The target is the Macro domain of replicase polyprotein 1ab from murine coronavirus.

Target sequence: PNVCFVKGDVIKVLRRVGAEVIVNPANGRMAHGAGVAGAIAKAAGKSFIKETADMVKNQGVCQVGECYESTGGNLCKTVLNIVGPDARGHGKQCYSFLERAYQHINKCDDVVTTLISAGIFSVPTDVSLTYLIGVVTKNVILVSNNKDDFDVIEKCQVTSI

Starting minibinder: MKRVKQEWHLINGETKAQAERYRARILADAKASAKKKGVDAKIKATVKKNKDGTFKVIATVEHDANILILPRLEIDDERDRVKLDLIVKR

The predicted pose of the binder on its target:
Amino acid sequence: PNVCFVKGDVIKVLRRVGAEVIVNPANGRMAHGAGVAGAIAKAAGKSFIKETADMVKNQGVCQVGECYESTGGNLCKTVLNIVGPDARGHGKQCYSFLERAYQHINKCDDVVTTLISAGIFSVPTDVSLTYLIGVVTKNVILVSNNKDDFDVIEKCQVTSI
Amino acid sequence: MKRVKQEWHLINGETKAQAERYRARILADAKASAKKKGVDAKIKATVKKNKDGTFKVIATVEHDANILILPRLEIDDERDRVKLDLIVKR
């Protein structure tokens, strides 16, 4: 995998690396209220918010592990709205949804992402990172504000590709 | 030992000169990190022009297939600098 690790704000990094595609770690209702999802919605603006809200209106709750591609409004060309598992309500069994969640990133090159489900959804950082490194085959820019995330990288058990 | 090549798309510069400064620092940092960590890696870095007129820094790394090498990039906009080190898993 071609993963580049960058410490910083995901919106600022997206602009500095000149990427056109970002992963939104979405919930099934496309309610982009907080965290990375909130920052993306604020930067992308009304058209993005309406587009993703219309997805839920038209098809119902979006499924864990699946990707719902949208435009990125004022932010970038494309947003990969990926619904990560929520470990708060499902325990460790839900971690395996990260395999399919991260596989969607392979649709695109030069994707900017954070660790899916590692925030509010409470999947451990090392678990999410392990799935990312194990699954992604394209060029990915992984962003985190958290120093502890980068300490975890050194400890993570991954196979060379 | 079998060797693999990887290509890393790292950072844009607004001008060719800015991108060349980033390229030179990235290359120097990557080579220093490889030496410090005892890794036999052939590292090159180039600047390619994007369609929008900005310039992308791209690195290529050739190394033994039995290790994993990943870049860790630090961007310091205040000083208009970048730094890079390598994460090596054996």

Every structure here is modelled, and every effect on binding is computed from those models rather than measured.

## Mutant 1: His9 and Lys89

We begin with two changes to the binder: tyrosine in place of His9 and leucine in place of Lys89. On the first strand, His9 hydrogen-bonds to target Asp110 and rests against Asn139. On the fifth, Lys89 bonds to the target backbone at Glu154 and Cys156.

Computed binding goes down, so we keep the starting design. Tyr9 finds no lasting partner, and Leu89 simply lies against target Val158. The lost hydrogen bonds are a likely cost, though we cannot say at which position.

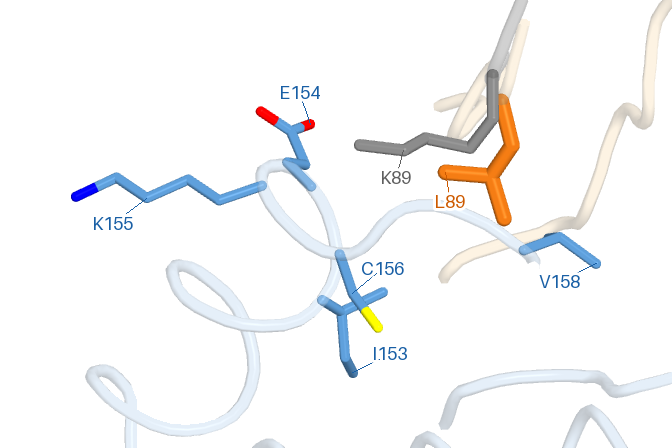
Leucine in place of Lys89, near target Glu154, Cys156 and Val158, with the old side chain gray, the new one orange and target residues blue. Each close-up shows one of several predicted models, with close polar atoms joined by dashes; the discussion ignores those that don't recur across predictions.

## Mutant 2: Leu68 and Lys89

Next come alanine in place of Leu68 and tyrosine in place of Lys89. Leu68, on the fourth strand, touches target Pro1, Val158 and Ser160; Lys89 has the bonds we just saw.

This pair is expected to reduce affinity. Ala68 only grazes target Val158, while Tyr89 bonds to the backbone of Ile153 and leans on Cys156 and Val158. Binder Ile87 also leaves target Phe5. Perhaps the new ring cannot repay the lost hydrophobic packing.

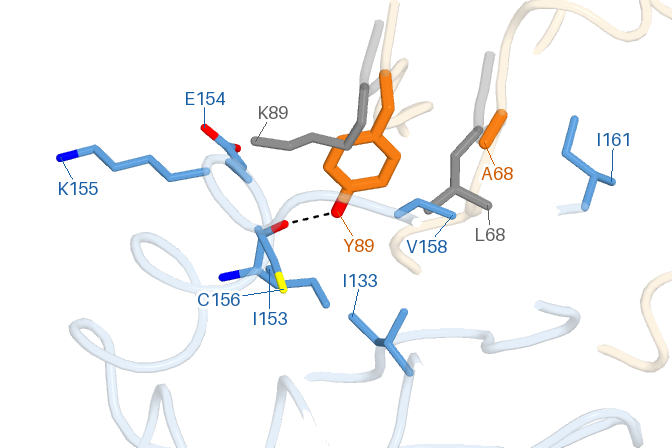
Tyrosine in place of Lys89 and alanine in place of Leu68, with target Ile153, Cys156 and Val158.

## Mutant 3: Glu7 and Leu73

Now take threonine in place of Glu7 and isoleucine in place of Leu73. Glu7 brushes target Asn2 and Asn139. Leu73 pairs its backbone with target Phe5 and touches Val6.

Computed binding drops sharply. Thr7 stays marginal, and Ile73 pairs with target Phe5 and Lys7 and touches Cys4, but binder Leu70 and Ile87 both lose target Phe5. Isoleucine branches close to the backbone, which may disturb how the fourth strand sits, although this mutant cannot separate the two changes.

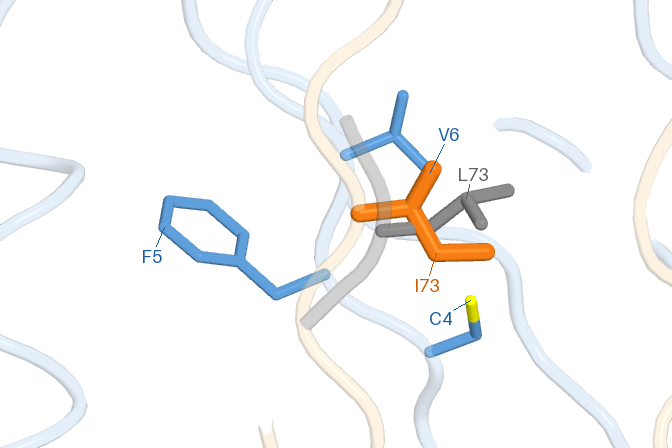
Isoleucine in place of Leu73, beside target Cys4, Phe5 and Val6.

## Mutant 4: Tyr22

Here we have aspartate in place of Tyr22, a helix residue that hydrogen-bonds to target Arg16.

The change is expected to reduce affinity greatly. Asp22 does form a salt bridge with that arginine, and binder Ile75 moves against it, but binder Ile11 loses it and Leu68 loses target Pro1. An exposed charge pair, it seems, is a poor substitute for the arrangement around the long aromatic side chain.

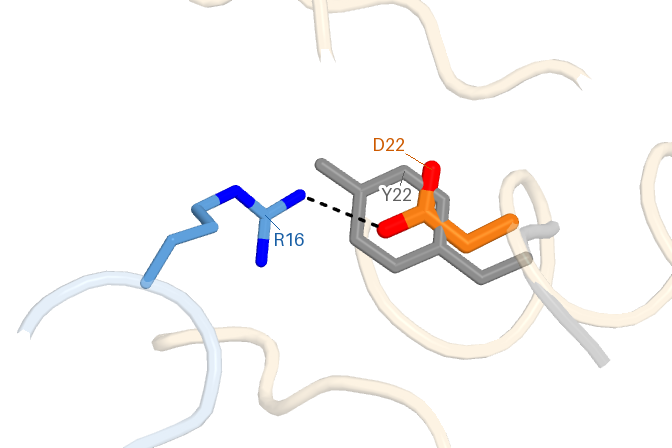
Aspartate in place of Tyr22, with target Arg16.

## Mutant 5: Ile75

Consider valine in place of Ile75, which sits on the fourth strand against target Val6.

Computed binding falls steeply. The model cannot place this binder on the target with confidence, so we have no new contacts to read. The extra carbon of isoleucine may help fill the interface, but that is a guess.

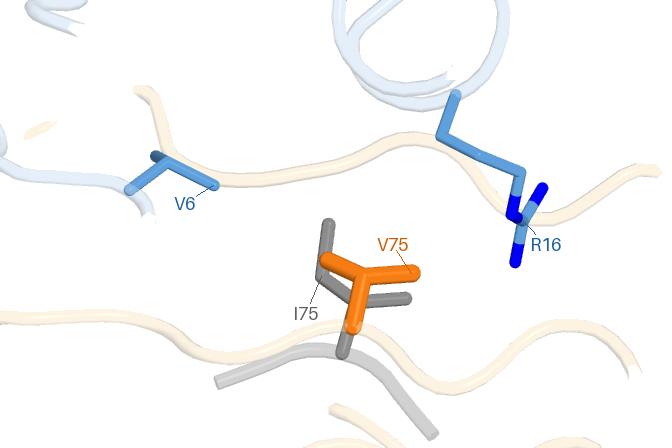
Valine in place of Ile75, with target Val6 and Arg16.

## Mutant 6: Gln6 and Asp52

This mutant has asparagine in place of both Gln6 and Asp52. Gln6 skims target Pro1 and Asn2, while Asp52 lies in a loop with no regular target contact.

Computed binding goes up, and we carry both changes forward. Asn6 only grazes target Asn2, and Asn52 stays clear. Elsewhere, binder Ile75 meets target Arg16 and binder Lys89 settles against target Glu154, which loses its salt bridge to binder Arg72. The benefit looks indirect, and these contacts do not clearly explain it.

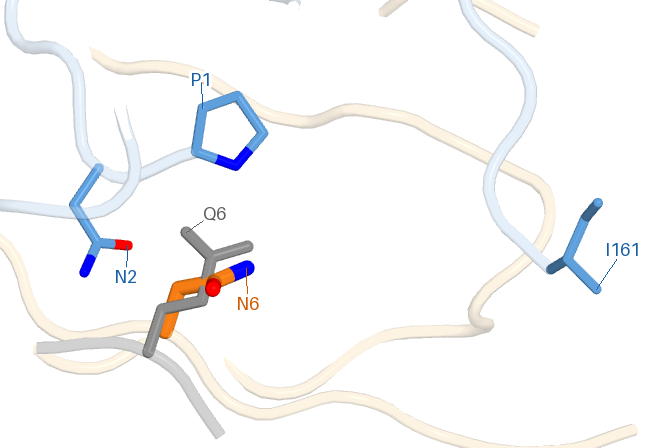
Asparagine in place of Gln6, near target Pro1 and Asn2.

## Mutant 7: Pro71 and Leu73

On that new background, we try leucine in place of Pro71 and tyrosine in place of Leu73. Both old residues pair with the backbone of target Phe5; the proline also touches Val3 and Cys4, and the leucine Val6.

A large loss of affinity is predicted. Backbone pairing extends to target Val3 and Lys7, yet binder His9 lets go of target Asp110 and Asn139, and binder Asp85 approaches the similarly charged target Glu154. The bulkier side chains may shift the binder, favoring one strand at another's expense.

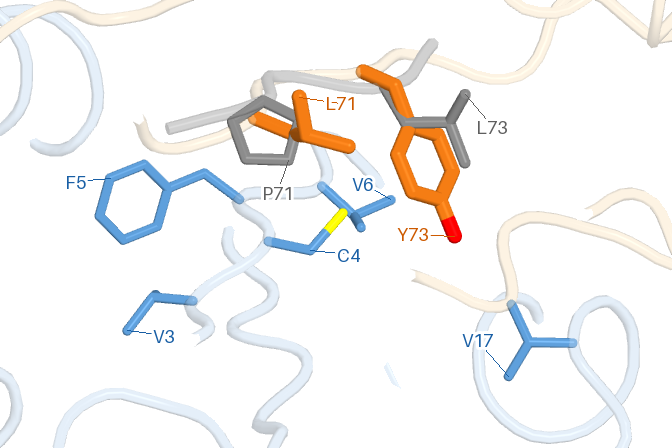
Tyrosine in place of Leu73 and leucine in place of Pro71, along target Val3 to Val6.

## Mutant 8: Arg25 and Leu84

Now we put tryptophan in place of Arg25, on the helix, and phenylalanine in place of Leu84, on the fifth strand. Neither old residue consistently reaches the target.

Together they are expected to enhance affinity, and both join the best design so far. Trp25 stays off the target, and Phe84 just reaches its Cys4. But binder Trp8 now lies against target Val3 and Cys4 and bonds to the Val3 backbone, while some packing at target Phe5, Arg16 and Val17 disappears. One or both new rings may help position Trp8.

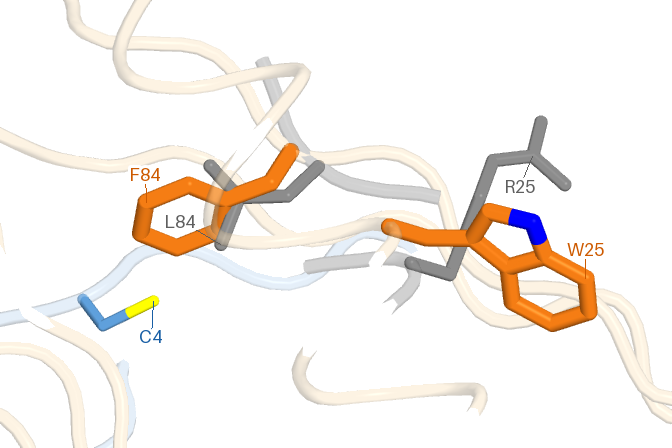
Phenylalanine in place of Leu84 and tryptophan in place of Arg25, with target Cys4.

## Mutant 9: Trp8 and Leu10

Next are isoleucine in place of Trp8 and phenylalanine in place of Leu10. Trp8 covers target Asn2 through Cys4 and bonds to Val3; Leu10 also touches Cys4.

Computed binding goes far down. Both new residues touch target Cys4, but Ile8 gives up Asn2 and Val3, and binder His9 loses target Asn139. Isoleucine probably cannot cover this stretch as a flat ring does, and Phe10 may add crowding.

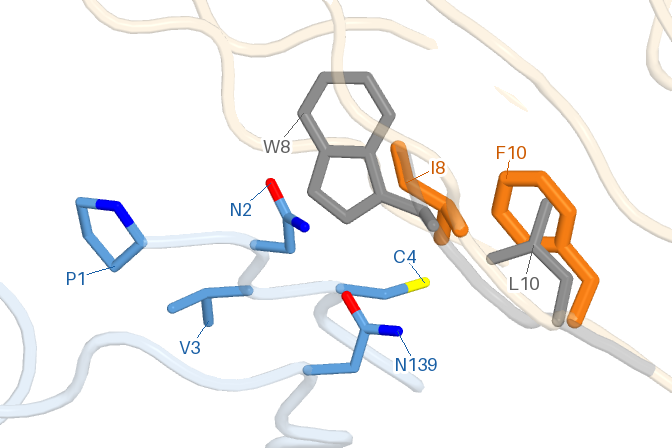
Isoleucine in place of Trp8 and phenylalanine in place of Leu10, near target Asn2, Val3, Cys4 and Asn139.

## Mutant 10: Pro71

What about glycine in place of Pro71? At this point the proline touches target Cys4 and pairs with the backbone of Phe5.

Predicted affinity rises, and Gly71 enters the best design so far. It pairs with target Val3 as well as Phe5. Glycine has the backbone NH that proline lacks, which probably suits strand pairing without adding bulk. Leucine also reached Val3, but its size or the accompanying Tyr73 may have outweighed that. Binder Leu70 gains target Pro1 and Cys156, although a few contacts elsewhere are lost.

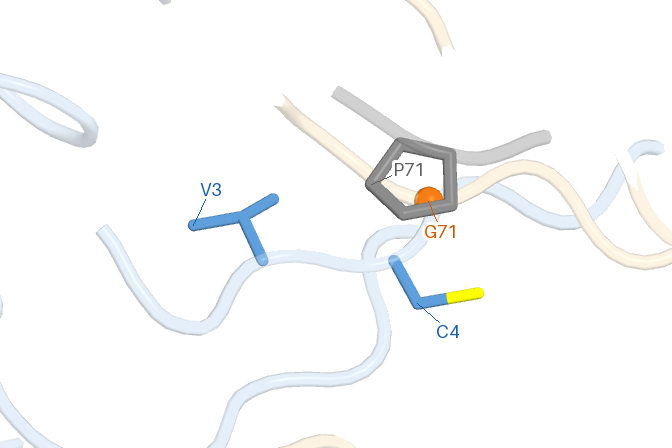
Glycine in place of Pro71, beside target Val3 and Cys4.

## Mutant 11: Leu10 and Ile69

We now combine phenylalanine in place of Leu10 with arginine in place of Ile69. Leu10 rests on target Cys4, and Ile69 hardly reaches Pro1.

This is expected to reduce affinity substantially. Arg69 pairs with the backbone of target Val3 and touches Ile133, and Phe10 keeps Cys4. However, binder Trp8 loses its bond to target Val3, and binder Leu70 leaves target Pro1. Both mutants carrying Phe10 have fared badly, which suggests crowding, though neither isolates it.

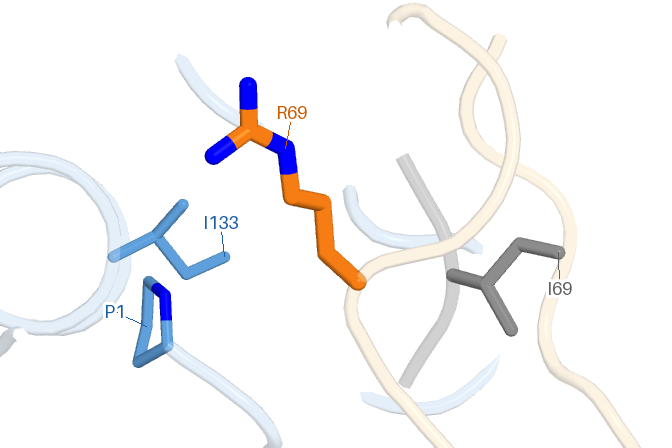
Arginine in place of Ile69, with target Pro1 and Ile133.

## Mutant 12: Asn6 and His9

Here glutamine in place of Asn6 restores the starting residue, alongside threonine in place of His9. Asn6 skims target Pro1 and Asn2; His9 touches and hydrogen-bonds to target Asp110 and Asn139.

Computed binding declines. Gln6 bonds to the backbone of target Pro1, while Thr9 keeps only its backbone bond to Asn139. Binder Ile11, Asn12 and Lys56 lose contacts at target Arg16 and Val17, though binder Glu14 gains a salt bridge there. The looser hold on this patch and on target Asp110 may be responsible.

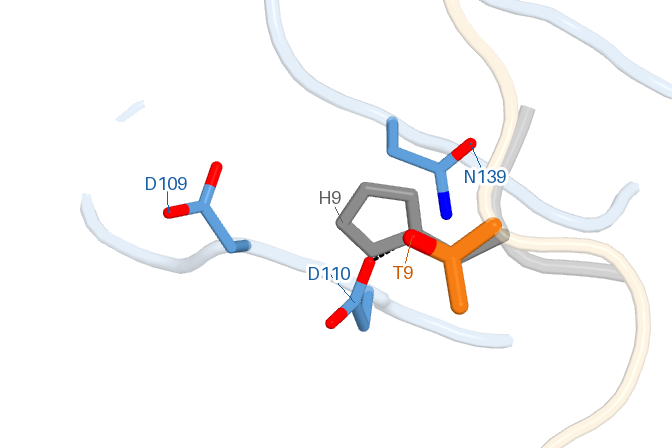
Threonine in place of His9, near target Asp109, Asp110 and Asn139.

## Mutant 13: Arg72 and Asp77

Now we try tryptophan in place of Arg72 and tyrosine in place of Asp77. Arg72 lies on target Phe5 and forms a salt bridge with Glu154; Asp77, in a loop, forms one with target Arg16.

Computed binding is essentially unchanged, so neither is kept. Trp72 spreads over target Phe5, Ile153 and Glu154, and Tyr77 over Lys12 and Arg16. Binder Asp80 takes up a salt bridge to that arginine. New packing and a substitute charge partner plausibly offset the losses.

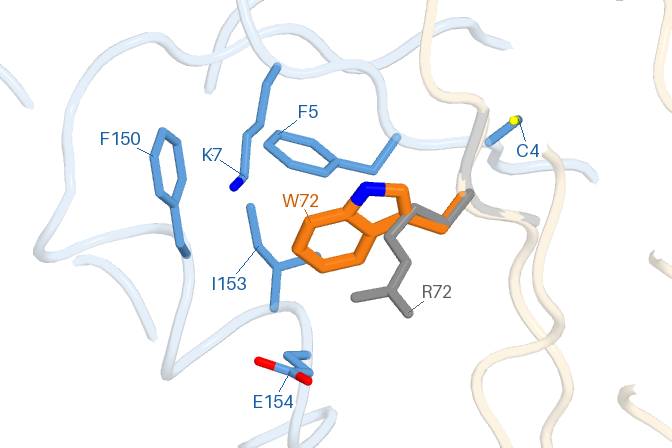
Tryptophan in place of Arg72, with target Phe5, Ile153 and Glu154.

## Mutant 14: Trp8 and Leu70

Take serine in place of Trp8 and phenylalanine in place of Leu70. Trp8 spans target Asn2 through Cys4, and Leu70 nestles among target Pro1, Ile133 and Cys156.

Predicted affinity falls a long way. Ser8 makes no sustained contact, and Phe70 shifts onto target Val3 and Ile153 while keeping Ile133. Losing the ring at position 8 is a likely cause, as with isoleucine, but again a second change could share the blame.

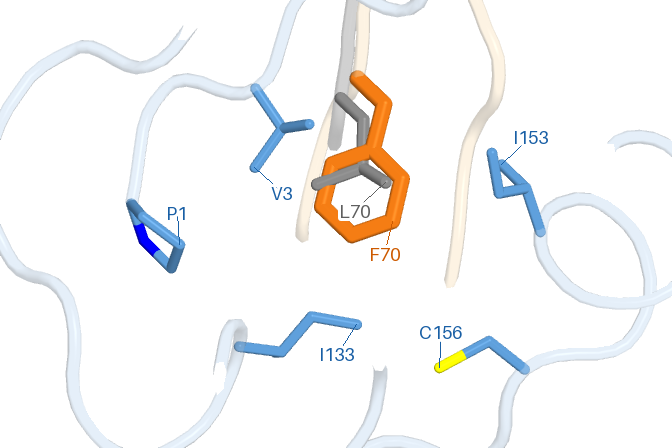
Phenylalanine in place of Leu70, among target Val3, Ile133 and Ile153.

## Mutant 15: His9 and Asn12

This time we have threonine in place of both His9 and Asn12. His9 holds target Asp110 and Asn139, and the Asn12 backbone bonds to target Arg16.

Computed binding holds level, and the best design so far stands. Here Thr9 bonds to both target Asp110 and Asn139. Thr12 bonds to target Arg16 and Val17, while binder Lys56 releases that valine. So threonine can apparently stand in for histidine when the Asp110 bond survives.

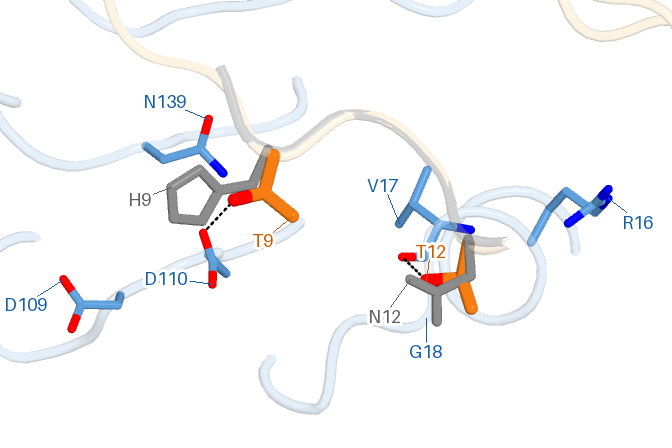
Threonine in place of His9 and of Asn12, with target Arg16, Val17, Asp110 and Asn139.

## Mutant 16: Glu7

We return to threonine in place of Glu7, now alone. The Glu7 backbone currently bonds to target Asn2.

No real shift in affinity is expected, and we keep glutamate. Thr7 makes the same bond, which presumably needs no particular side chain. That points to Ile73 as the problem in mutant 3, although the background has changed since.

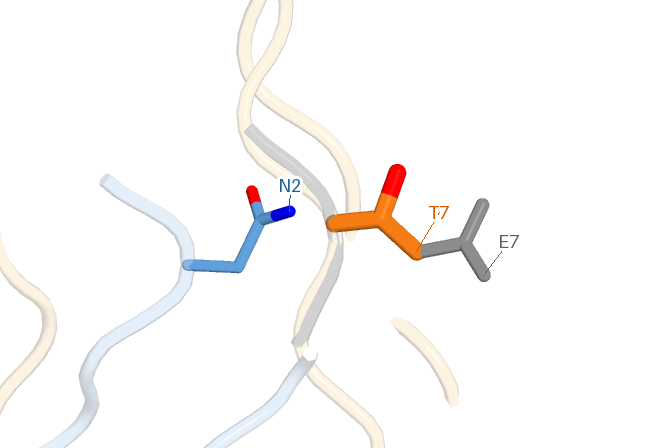
Threonine in place of Glu7, beside target Asn2.

## Mutant 17: Ile69

Next is leucine in place of Ile69, which makes only glancing contact with target Pro1.

Computed binding stays about where it was, and isoleucine remains. Leu69 is equally peripheral. Target Pro1 gains a bond from binder Asn6 and loses contact with binder Leu70. Similar side chains at the rim probably make little difference.

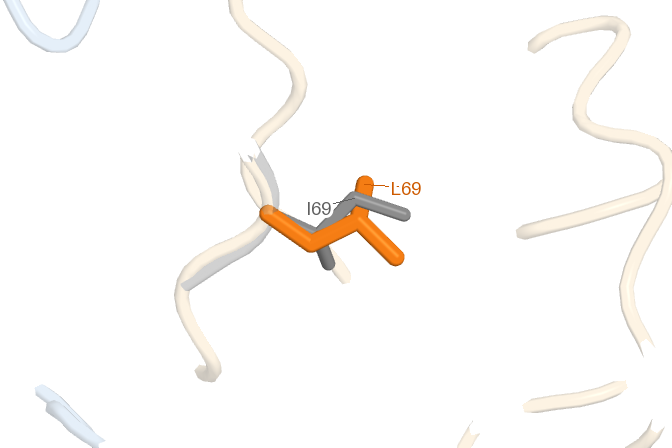
Leucine in place of Ile69, with no target residue close enough to draw.

## Mutant 18: Trp8

Now consider phenylalanine in place of Trp8, which covers target Asn2 through Cys4 and bonds to the Val3 backbone.

Predicted affinity is about the same, so tryptophan stays. Phe8 still covers target Asn2 and Val3, without the hydrogen bond. Set beside isoleucine and serine, this suggests that the aromatic face matters more than the bond, though new contacts from binder Asn6, Ile11 and Asn12 may compensate.

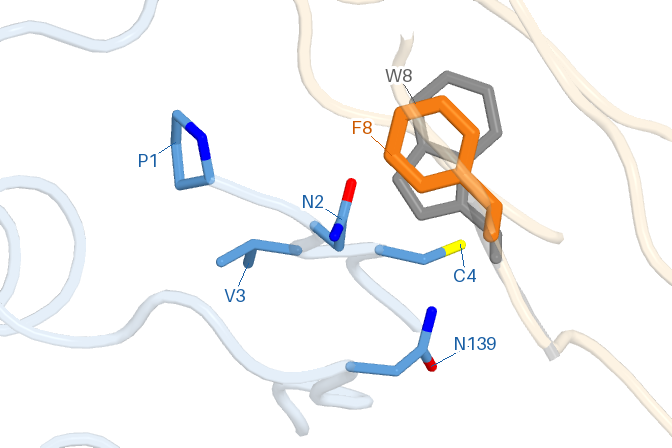
Phenylalanine in place of Trp8, near target Asn2, Val3 and Cys4.

## What this target wants

The best design overall is mutant 10. It carries asparagine in place of Gln6 and Asp52, tryptophan in place of Arg25, glycine in place of Pro71 and phenylalanine in place of Leu84. Its computed binding is far above that of the start, and its interface is modelled with confidence.

Final sequence: MKRVKNEWHLINGETKAQAERYRAWILADAKASAKKKGVDAKIKATVKKNKNGTFKVIATVEHDANILILGRLEIDDERDRVKFDLIVKR

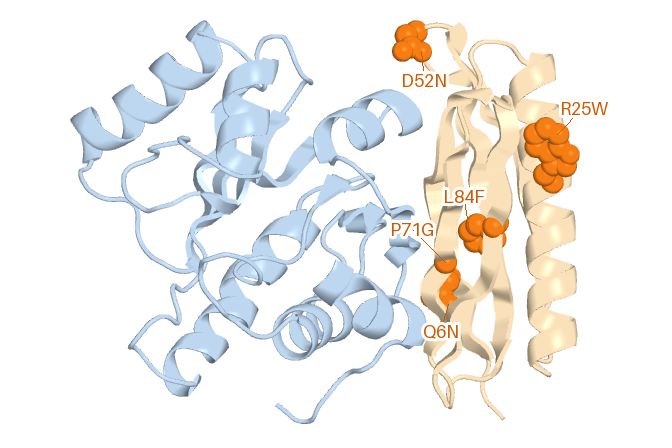
The whole final complex, with the target pale blue, the binder pale orange and side chains that differ from the start as orange spheres.

The predictions favor a binder whose fourth strand pairs with the target backbone at Val3 and Phe5, using glycine at 71 and leucine at 73, flanked by hydrophobic Leu70 and Ile75. Binder position 72 accepts arginine or tryptophan against target Phe5 and Glu154.

On the binder's first strand, they favor an aromatic ring at 8, leucine at 10, and a side chain at 9 that hydrogen-bonds to target Asp110. Around target Arg16, they favor binder Tyr22, packing from Ile11 and Ile75, and a nearby aspartate. Asn6 with Asn52, and Trp25 with Phe84, are favored as pairs and seem to act indirectly.

The clearest binder changes to avoid are aspartate at 22 and valine at 75. With less certainty, because they come in pairs, the predictions also disfavor isoleucine or serine at 8, phenylalanine at 10, isoleucine or tyrosine at 73, and leucine or tyrosine at 89. And a new hydrogen bond or salt bridge is no promise of higher computed binding: we have to ask what the rest of the interface gives up for it.